# Fitting a nanobody to an actinomycete glyoxalase

A tryptophan, set in a strand with several tyrosines nearby, marks the site on the target, a glyoxalase from Actinomycetes. Every structure and outcome here is a computational prediction, and none comes from an assay.

Target sequence: MASPARGKVTWFELASSDVARAAEFYGELFGWEFNGDVDIYLAASPVEGGIAGGIIPATPDVGSYATFGVEVDDVDDTYARALDKGATSVVAPTDNPGGVRSAYLRDADGSLFAIYRFGASSS

Starting nanobody: EVQLVESGGGLVQPGRSLTLSCAASGFTFRTYIMGWYRQAPGKQRELVAAIRDDRTNYADSVKGRFTISRDNAKNSIYLQMNSLRPEDTALYYCAASGPTIRNVTYWGQGTQVTVSS

Folding the sequences together gives this model.
Amino acid sequence: MASPARGKVTWFELASSDVARAAEFYGELFGWEFNGDVDIYLAASPVEGGIAGGIIPATPDVGSYATFGVEVDDVDDTYARALDKGATSVVAPTDNPGGVRSAYLRDADGSLFAIYRFGASSS
Amino acid sequence: EVQLVESGGGLVQPGRSLTLSCAASGFTFRTYIMGWYRQAPGKQRELVAAIRDDRTNYADSVKGRFTISRDNAKNSIYLQMNSLRPEDTALYYCAASGPTIRNVTYWGQGTQVTVSS
């Protein structure tokens, strides 16, 4: 069996109403380096080989946040199981560029998290 | 300034091969999912191949014929296209996206591939 992605956090994500200012803040505070387009997405390279992440513009529907993404074997199955355990949907499973499928949810206490899968498998 | 520059397109006969290259500058390319997309006249742009770290993903129509690869030292990705068919005719774009981002962050200008007798 291939080494399964057993709930690893492999991504962090910030949504900000001012992406450039957020990048300056975290860059000054933590030494993170950012690259990208402030109107679309800034990718962060974490220091010392940590996980990658990014900053996106906040939308009126979801607002500003700091969250994480868990790479899972099957986004649709994990999404359905999360709902059965009391999570609520924020973004239903969606196909994104690059062959990624993702979803965003809030747990029963309202904390936001994302699940995603890179690869051929999608339902 | 971020740039993605494609090269290697051209006119080829069916059954032949081409290699496309995309040189990236102005960003840490390994933190993105890098990919090749194509758009044929009158059709929507579609993903052809993508690479993240050691993993690759291919459209069904090109599996077994196309191979994406990368060279981190040259900040470049490649698309080896074998057994080309007329339906592979399209403008091919290099692109960068994040794993949960619904929009492509950067597009290249495109390189034309034409497969014709």

Numbering runs sequentially along each chain, not by an antibody scheme. Initially, the binder's CDR3 loop lies against that tryptophan, Trp11, and target Tyr41, Tyr104 and Tyr116. CDR1 meets target Asn35 and Ser45, while CDR2 meets target Glu71 and Phe118. Each round changes the binder and compares it with the baseline, the best design so far.

## Round 1

Problem: What does Ile101Lys in CDR3 do?

Solution: Predicted affinity is about the same, and the baseline stays. Lysine keeps isoleucine's contact with target Tyr41, reaches target Ile56 and hydrogen-bonds to the target Ile40 backbone. Packing lost at target Ser45 and Tyr116 may offset these gains.

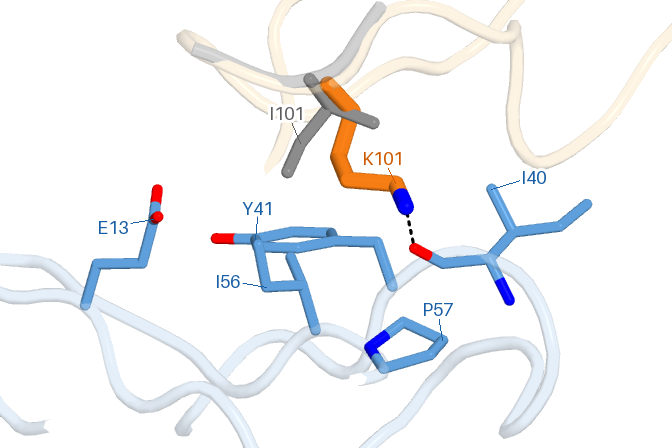
Ile101Lys, with the old side chain gray, the new one orange, and target residues including Ile40, Tyr41 and Ile56 blue. These views use one predicted model apiece and draw its polar contacts as dashes; the discussion ignores those that don't recur across predictions.

## Round 2

Problem: How does Gly98Val in CDR3 fare?

Solution: It ranks better and becomes the baseline. Glycine only grazes target Tyr41, whereas valine rests against target Trp11 and Tyr41. A small hydrophobic side chain probably fills empty space beside these rings.

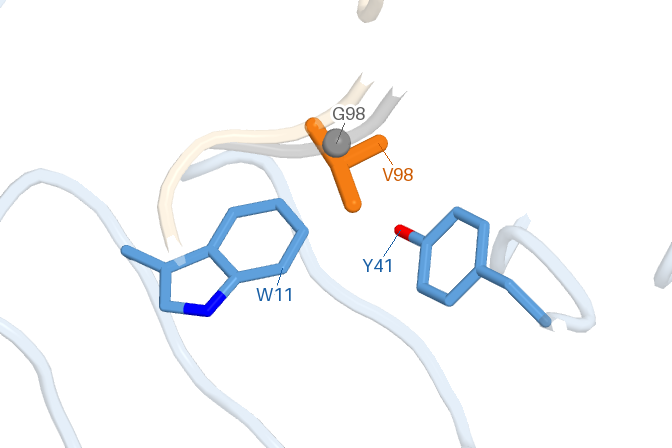
Gly98Val beside target Trp11 and Tyr41.

## Round 3

Problem: What follows from Tyr32Phe/Thr100Phe, in CDR1 and CDR3?

Solution: Predicted affinity increases, and both changes are kept. Binder Thr100 hydrogen-bonds to target Trp11, Glu13 and Tyr104. Phenylalanine trades those bonds for a pocket lined by target Trp11, Gly69, Ser102, Tyr104, Ala114, Ile115 and Tyr116. Binder Phe32 stays on target Ala43 and exchanges target Tyr41 for Asn35. Burying a ring among aromatic residues plausibly helps, but this round cannot separate the changes.

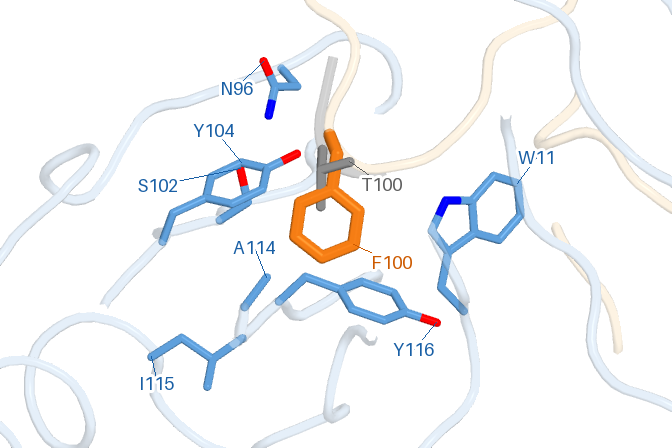
Thr100Phe among target Trp11, Tyr104, Ala114 and Tyr116.

## Round 4

Problem: Where does Asn57Asp/Arg102Gly, in CDR2 and CDR3, rank?

Solution: It ranks far worse and is dropped. Aspartate cannot donate asparagine's hydrogen bonds to the backbone of target Gly98 and Gly99, and it leaves target Phe118. Glycine removes arginine's light contact with target Thr94 and Asn96 and may loosen the loop. Either change could be responsible.

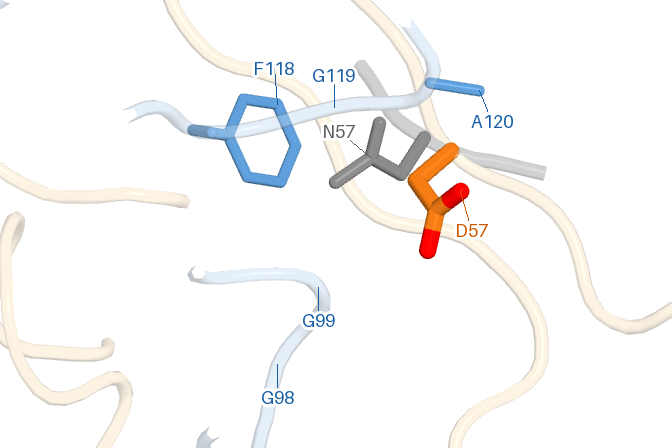
Asn57Asp near target Gly98, Gly99 and Phe118.

## Round 5

Problem: What is the effect of Phe27Arg in CDR1?

Solution: It is predicted to diminish binding greatly, so phenylalanine stays. Arginine lies against target Glu33 instead of Asn35, and neighbouring binder Thr28 loses its hydrogen bonds to both. The phenyl ring may hold CDR1 in position along this strand.

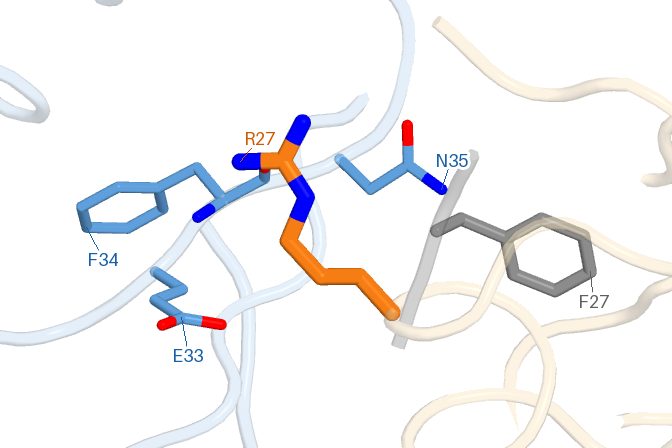
Phe27Arg alongside target Glu33, Phe34 and Asn35.

## Round 6

Problem: How does Phe27Ile/Val104Leu, in CDR1 and CDR3, compare?

Solution: Predicted affinity decreases sharply, and the baseline holds. Isoleucine scarcely reaches target Asn35, where phenylalanine rests. Leucine trades valine's contact with target Pro97 for Ile40 and Tyr41, and the nanobody shifts. Both positions remain hydrophobic, which suggests that shape matters at one or both.

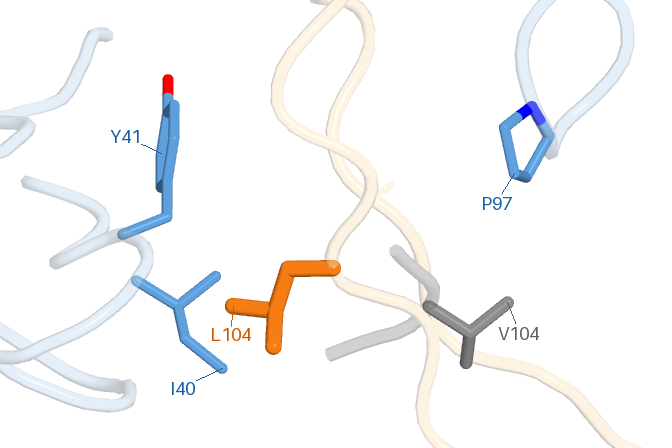
Val104Leu with target Ile40, Tyr41 and Pro97.

## Round 7

Problem: What happens with Phe32Ile/Arg102Ser, in CDR1 and CDR3?

Solution: The pair ranks far worse and is discarded. Isoleucine loses the ring's contact with target Asn35 and only brushes target Ala43, while CDR1 loses hydrogen bonds to target Glu33, Asn35 and Ser45. Serine, like arginine, hardly meets the target. The contacts point toward CDR1, but neither change is isolated.

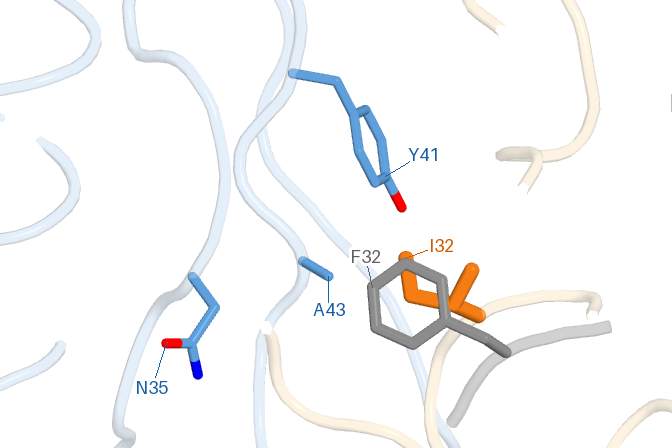
Phe32Ile near target Asn35, Tyr41 and Ala43.

## Round 8

Problem: What does Thr56Asn in CDR2 do?

Solution: The ranking is essentially level, and threonine stays. A hydrogen bond between its backbone and that of target Ala120 disappears, and asparagine just grazes target Phe118. That bond apparently contributes little.

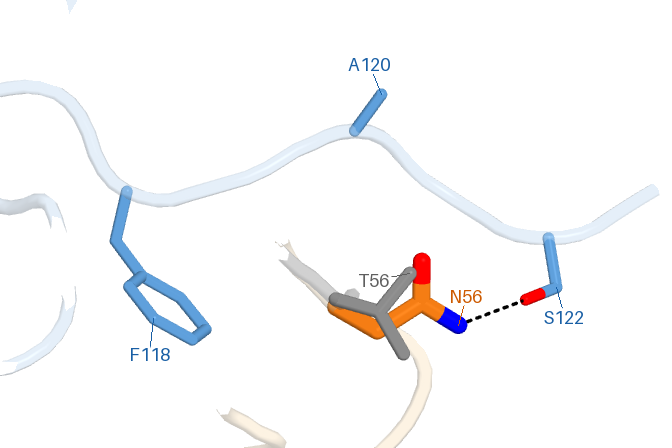
Thr56Asn near target Phe118, Ala120 and Ser122.

## Round 9

Problem: How does Arg102Leu in CDR3 fare?

Solution: Predicted affinity decreases steeply, so arginine remains. Both side chains only skim target Thr94, Asn96 and Pro97. Some CDR1 hydrogen bonds are lost or rearranged, but the local contacts do not explain so large an effect.

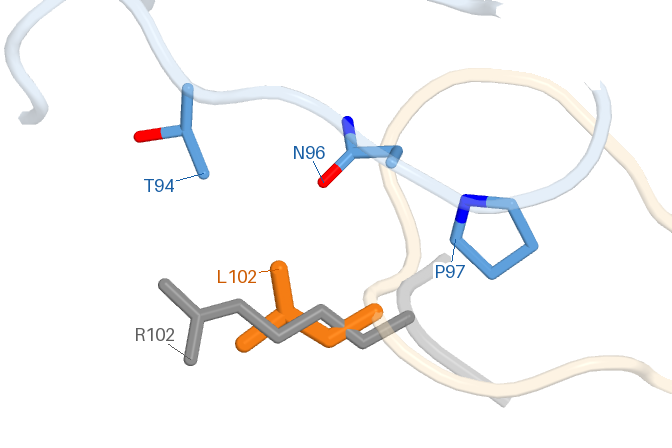
Arg102Leu beside target Thr94, Asn96 and Pro97.

## Round 10

Problem: What follows from Pro99Leu in CDR3?

Solution: It ranks far worse and is dropped. Proline sits against target Trp11 and Tyr116. Leucine instead meets target Val100 and bonds through its backbone to target Trp11. The nanobody moves, and CDR1 loses contacts with target Glu33 and Asn35. Proline's compact, rigid ring probably sets the loop's shape.

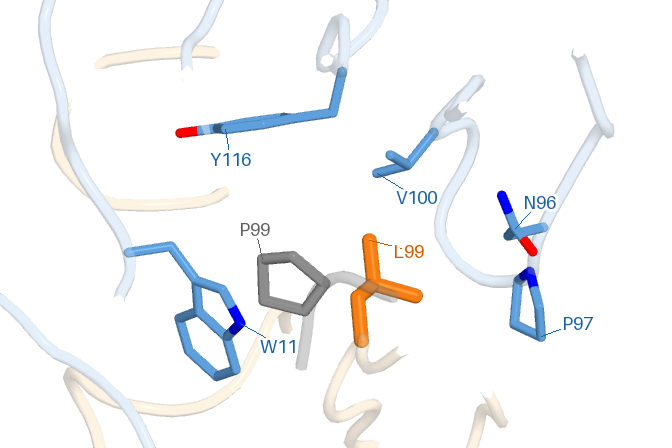
Pro99Leu among target Trp11, Val100 and Tyr116.

## Round 11

Problem: What is the effect of Thr31Val/Phe100Thr, in CDR1 and CDR3?

Solution: The pair is predicted to diminish binding and is not kept. Valine lacks the hydroxyl that bonds to target Ser45 and settles against target Pro46 and Ala52. Binder Thr100 leaves the aromatic pocket for target Glu13, Tyr41 and Ile56, and the nanobody shifts. Either loss could matter.

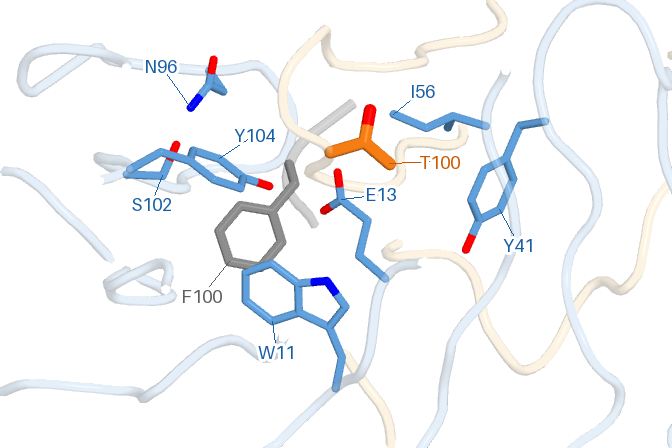
Phe100Thr with target Trp11, Glu13, Tyr41 and Tyr104.

## Round 12

Problem: Where does Phe100Thr rank by itself?

Solution: It ranks worse, so phenylalanine stays. Threonine hydrogen-bonds to target Glu13 and Tyr104 but gives up most of the pocket, and CDR1 loses contacts with target Glu33 and Asn35. This isolates the value of binder Phe100 and suggests that filling the pocket outweighs those polar bonds.

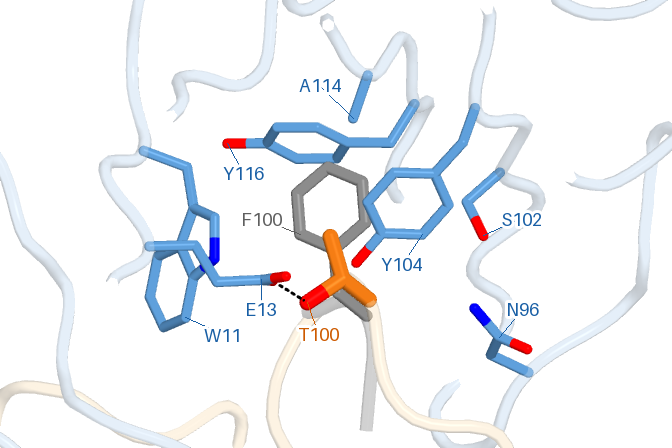
Phe100Thr among target Trp11, Glu13, Tyr104 and Tyr116.

## Round 13

Problem: What happens with Gly26Leu in CDR1?

Solution: Predicted affinity holds roughly steady, and glycine stays. Leucine lies against target Asn35, which glycine hardly reaches, and its neighbours gain contacts there too. Hydrogen bonds to target Glu33, Ser45 and Gly99 disappear, so gains and losses may cancel.

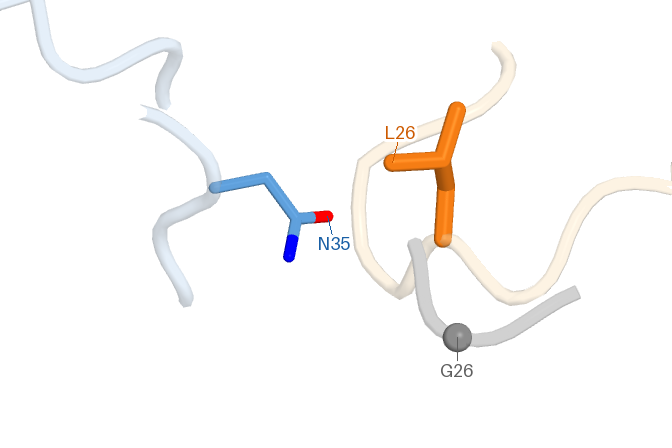
Gly26Leu beside target Asn35.

## Round 14

Problem: How does Pro99Phe in CDR3 compare?

Solution: It is predicted to diminish binding markedly and is discarded. Phenylalanine keeps proline's partners, target Trp11 and Tyr116, and adds target Asn96 and Val100. Yet, as with leucine, the nanobody moves and CDR1 loses contacts. Loop geometry seems to matter more here than extra surface.

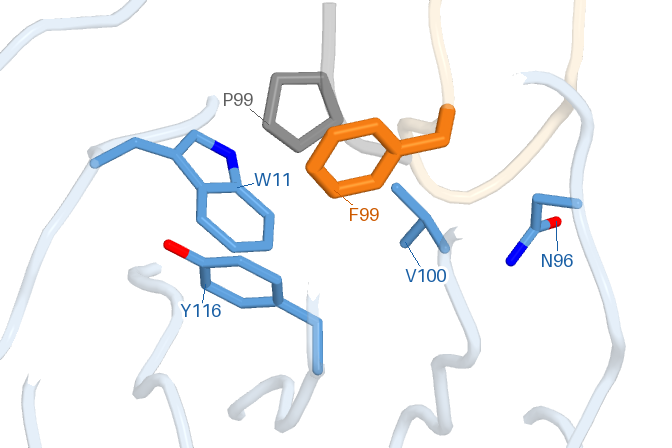
Pro99Phe among target Trp11, Asn96, Val100 and Tyr116.

## Round 15

Problem: What does Ile101Lys do on the present baseline?

Solution: It is predicted to boost binding and is carried forward. Lysine, like isoleucine, rests on target Tyr41. Elsewhere, binder Arg30 reaches target Glu48, the binder Pro99 backbone bonds to target Asn96, and binder Arg55 no longer sits near the like-charged target Arg117. These adjustments may outweigh contacts lost at target Gly98 and Ile115. The same change is neutral in round 1, so its value appears to depend on the surrounding sequence.

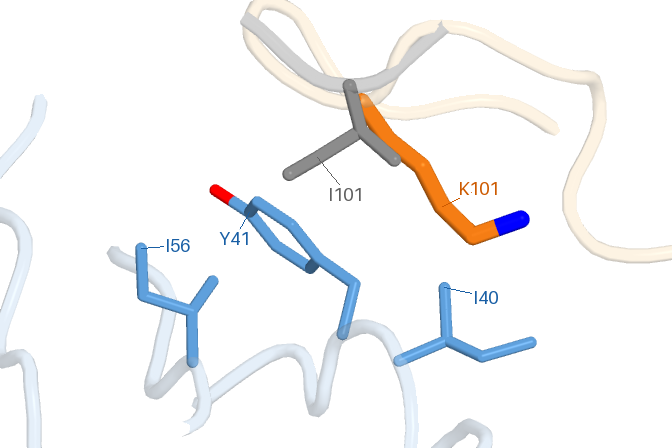
Ile101Lys near target Ile40, Tyr41 and Ile56.

## Round 16

Problem: How does Phe27Tyr/Lys101Arg, in CDR1 and CDR3, fare?

Solution: It ranks far worse, and the baseline stands. Tyrosine still meets target Asn35, and arginine keeps target Tyr41 while adding Ile56. However, binder Thr28 loses its hydrogen bonds to target Glu33 and Asn35. The added hydroxyl may disturb CDR1, though arginine could also contribute.

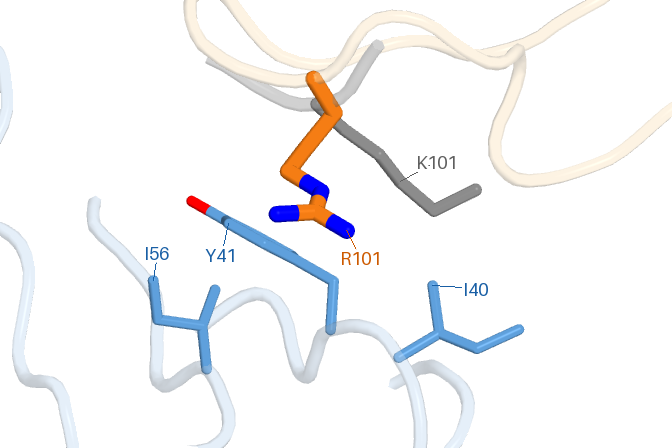
Lys101Arg beside target Ile40, Tyr41 and Ile56.

## Round 17

Problem: What follows from Phe32Tyr/Lys101Arg, in CDR1 and CDR3?

Solution: Predicted affinity decreases, and neither change is kept. Tyrosine retains target Asn35 and Ala43, and arginine retains target Tyr41. The cost may be indirect, since binder Arg52 loses its salt bridge to target Glu71 and binder Arg30 leaves target Glu48. Each change's share is unknown.

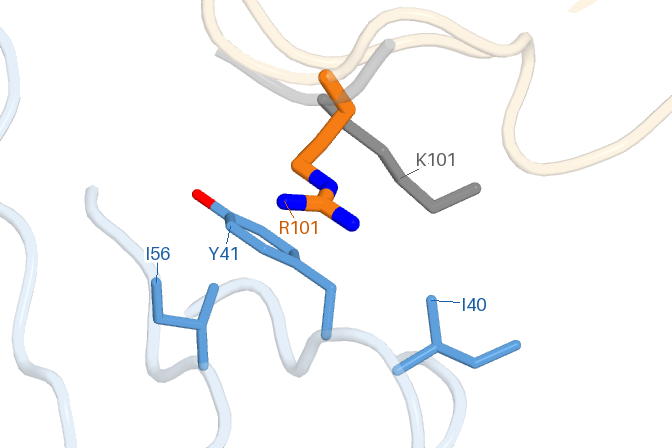
Lys101Arg with target Ile40, Tyr41 and Ile56.

## Round 18

Problem: Where does Ser97Thr/Arg102Leu in CDR3 rank?

Solution: It ranks far worse and is dropped. Threonine, like serine, only brushes target Gly98. Leucine loses arginine's contact with target Thr94, and binder Arg30 leaves target Glu48. Round 9 suggests that replacing arginine could be enough to cause the decline.

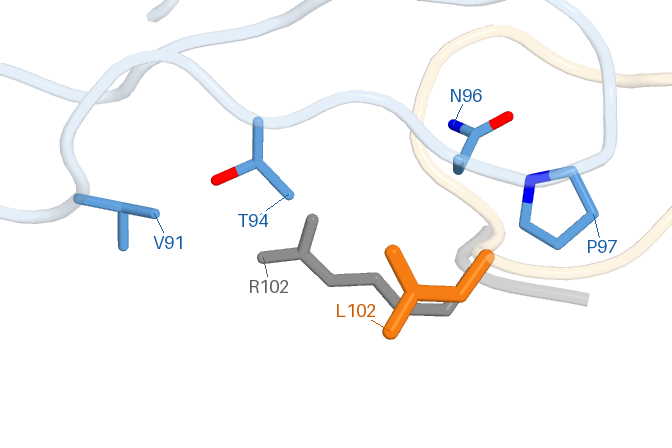
Arg102Leu near target Thr94, Asn96 and Pro97.

## What this target wants

The best design, from round 15, carries Tyr32Phe/Gly98Val/Thr100Phe/Ile101Lys. It ranks far better than the start, and its interface is predicted with confidence.

Final nanobody: EVQLVESGGGLVQPGRSLTLSCAASGFTFRTFIMGWYRQAPGKQRELVAAIRDDRTNYADSVKGRFTISRDNAKNSIYLQMNSLRPEDTALYYCAASVPFKRNVTYWGQGTQVTVSS

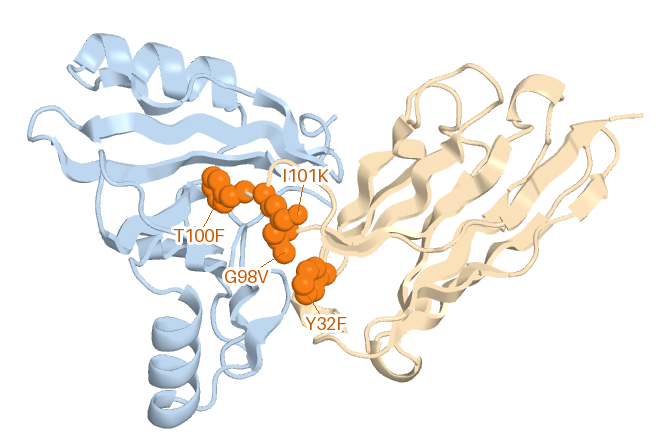
The final complex, with the target pale blue, the binder pale orange and the side chains that differ from the start as orange spheres.

The predictions favor a hydrophobic CDR3 core around target Trp11: a small nonpolar Val98, a rigid Pro99 and an aromatic Phe100 that fills the pocket beside target Tyr104 and Tyr116. In this setting, they prefer binder Lys101 against target Tyr41. They also favor keeping binder Arg102, despite its sparse contacts.

Around that core, the favored design lays binder Phe27 and Phe32 against target Asn35, with binder Thr28 and Thr31 supplying hydrogen bonds nearby. Its positively charged Arg52 and Arg55 pair with target Glu71, although neither is varied here.

The predictions argue against bulky replacements for binder Pro99, threonine in the pocket, and replacing binder Phe27 or Arg102, though several of those variants come paired with other changes. Added contacts alone are a poor guide: every design that shifts the nanobody on the target ranks worse.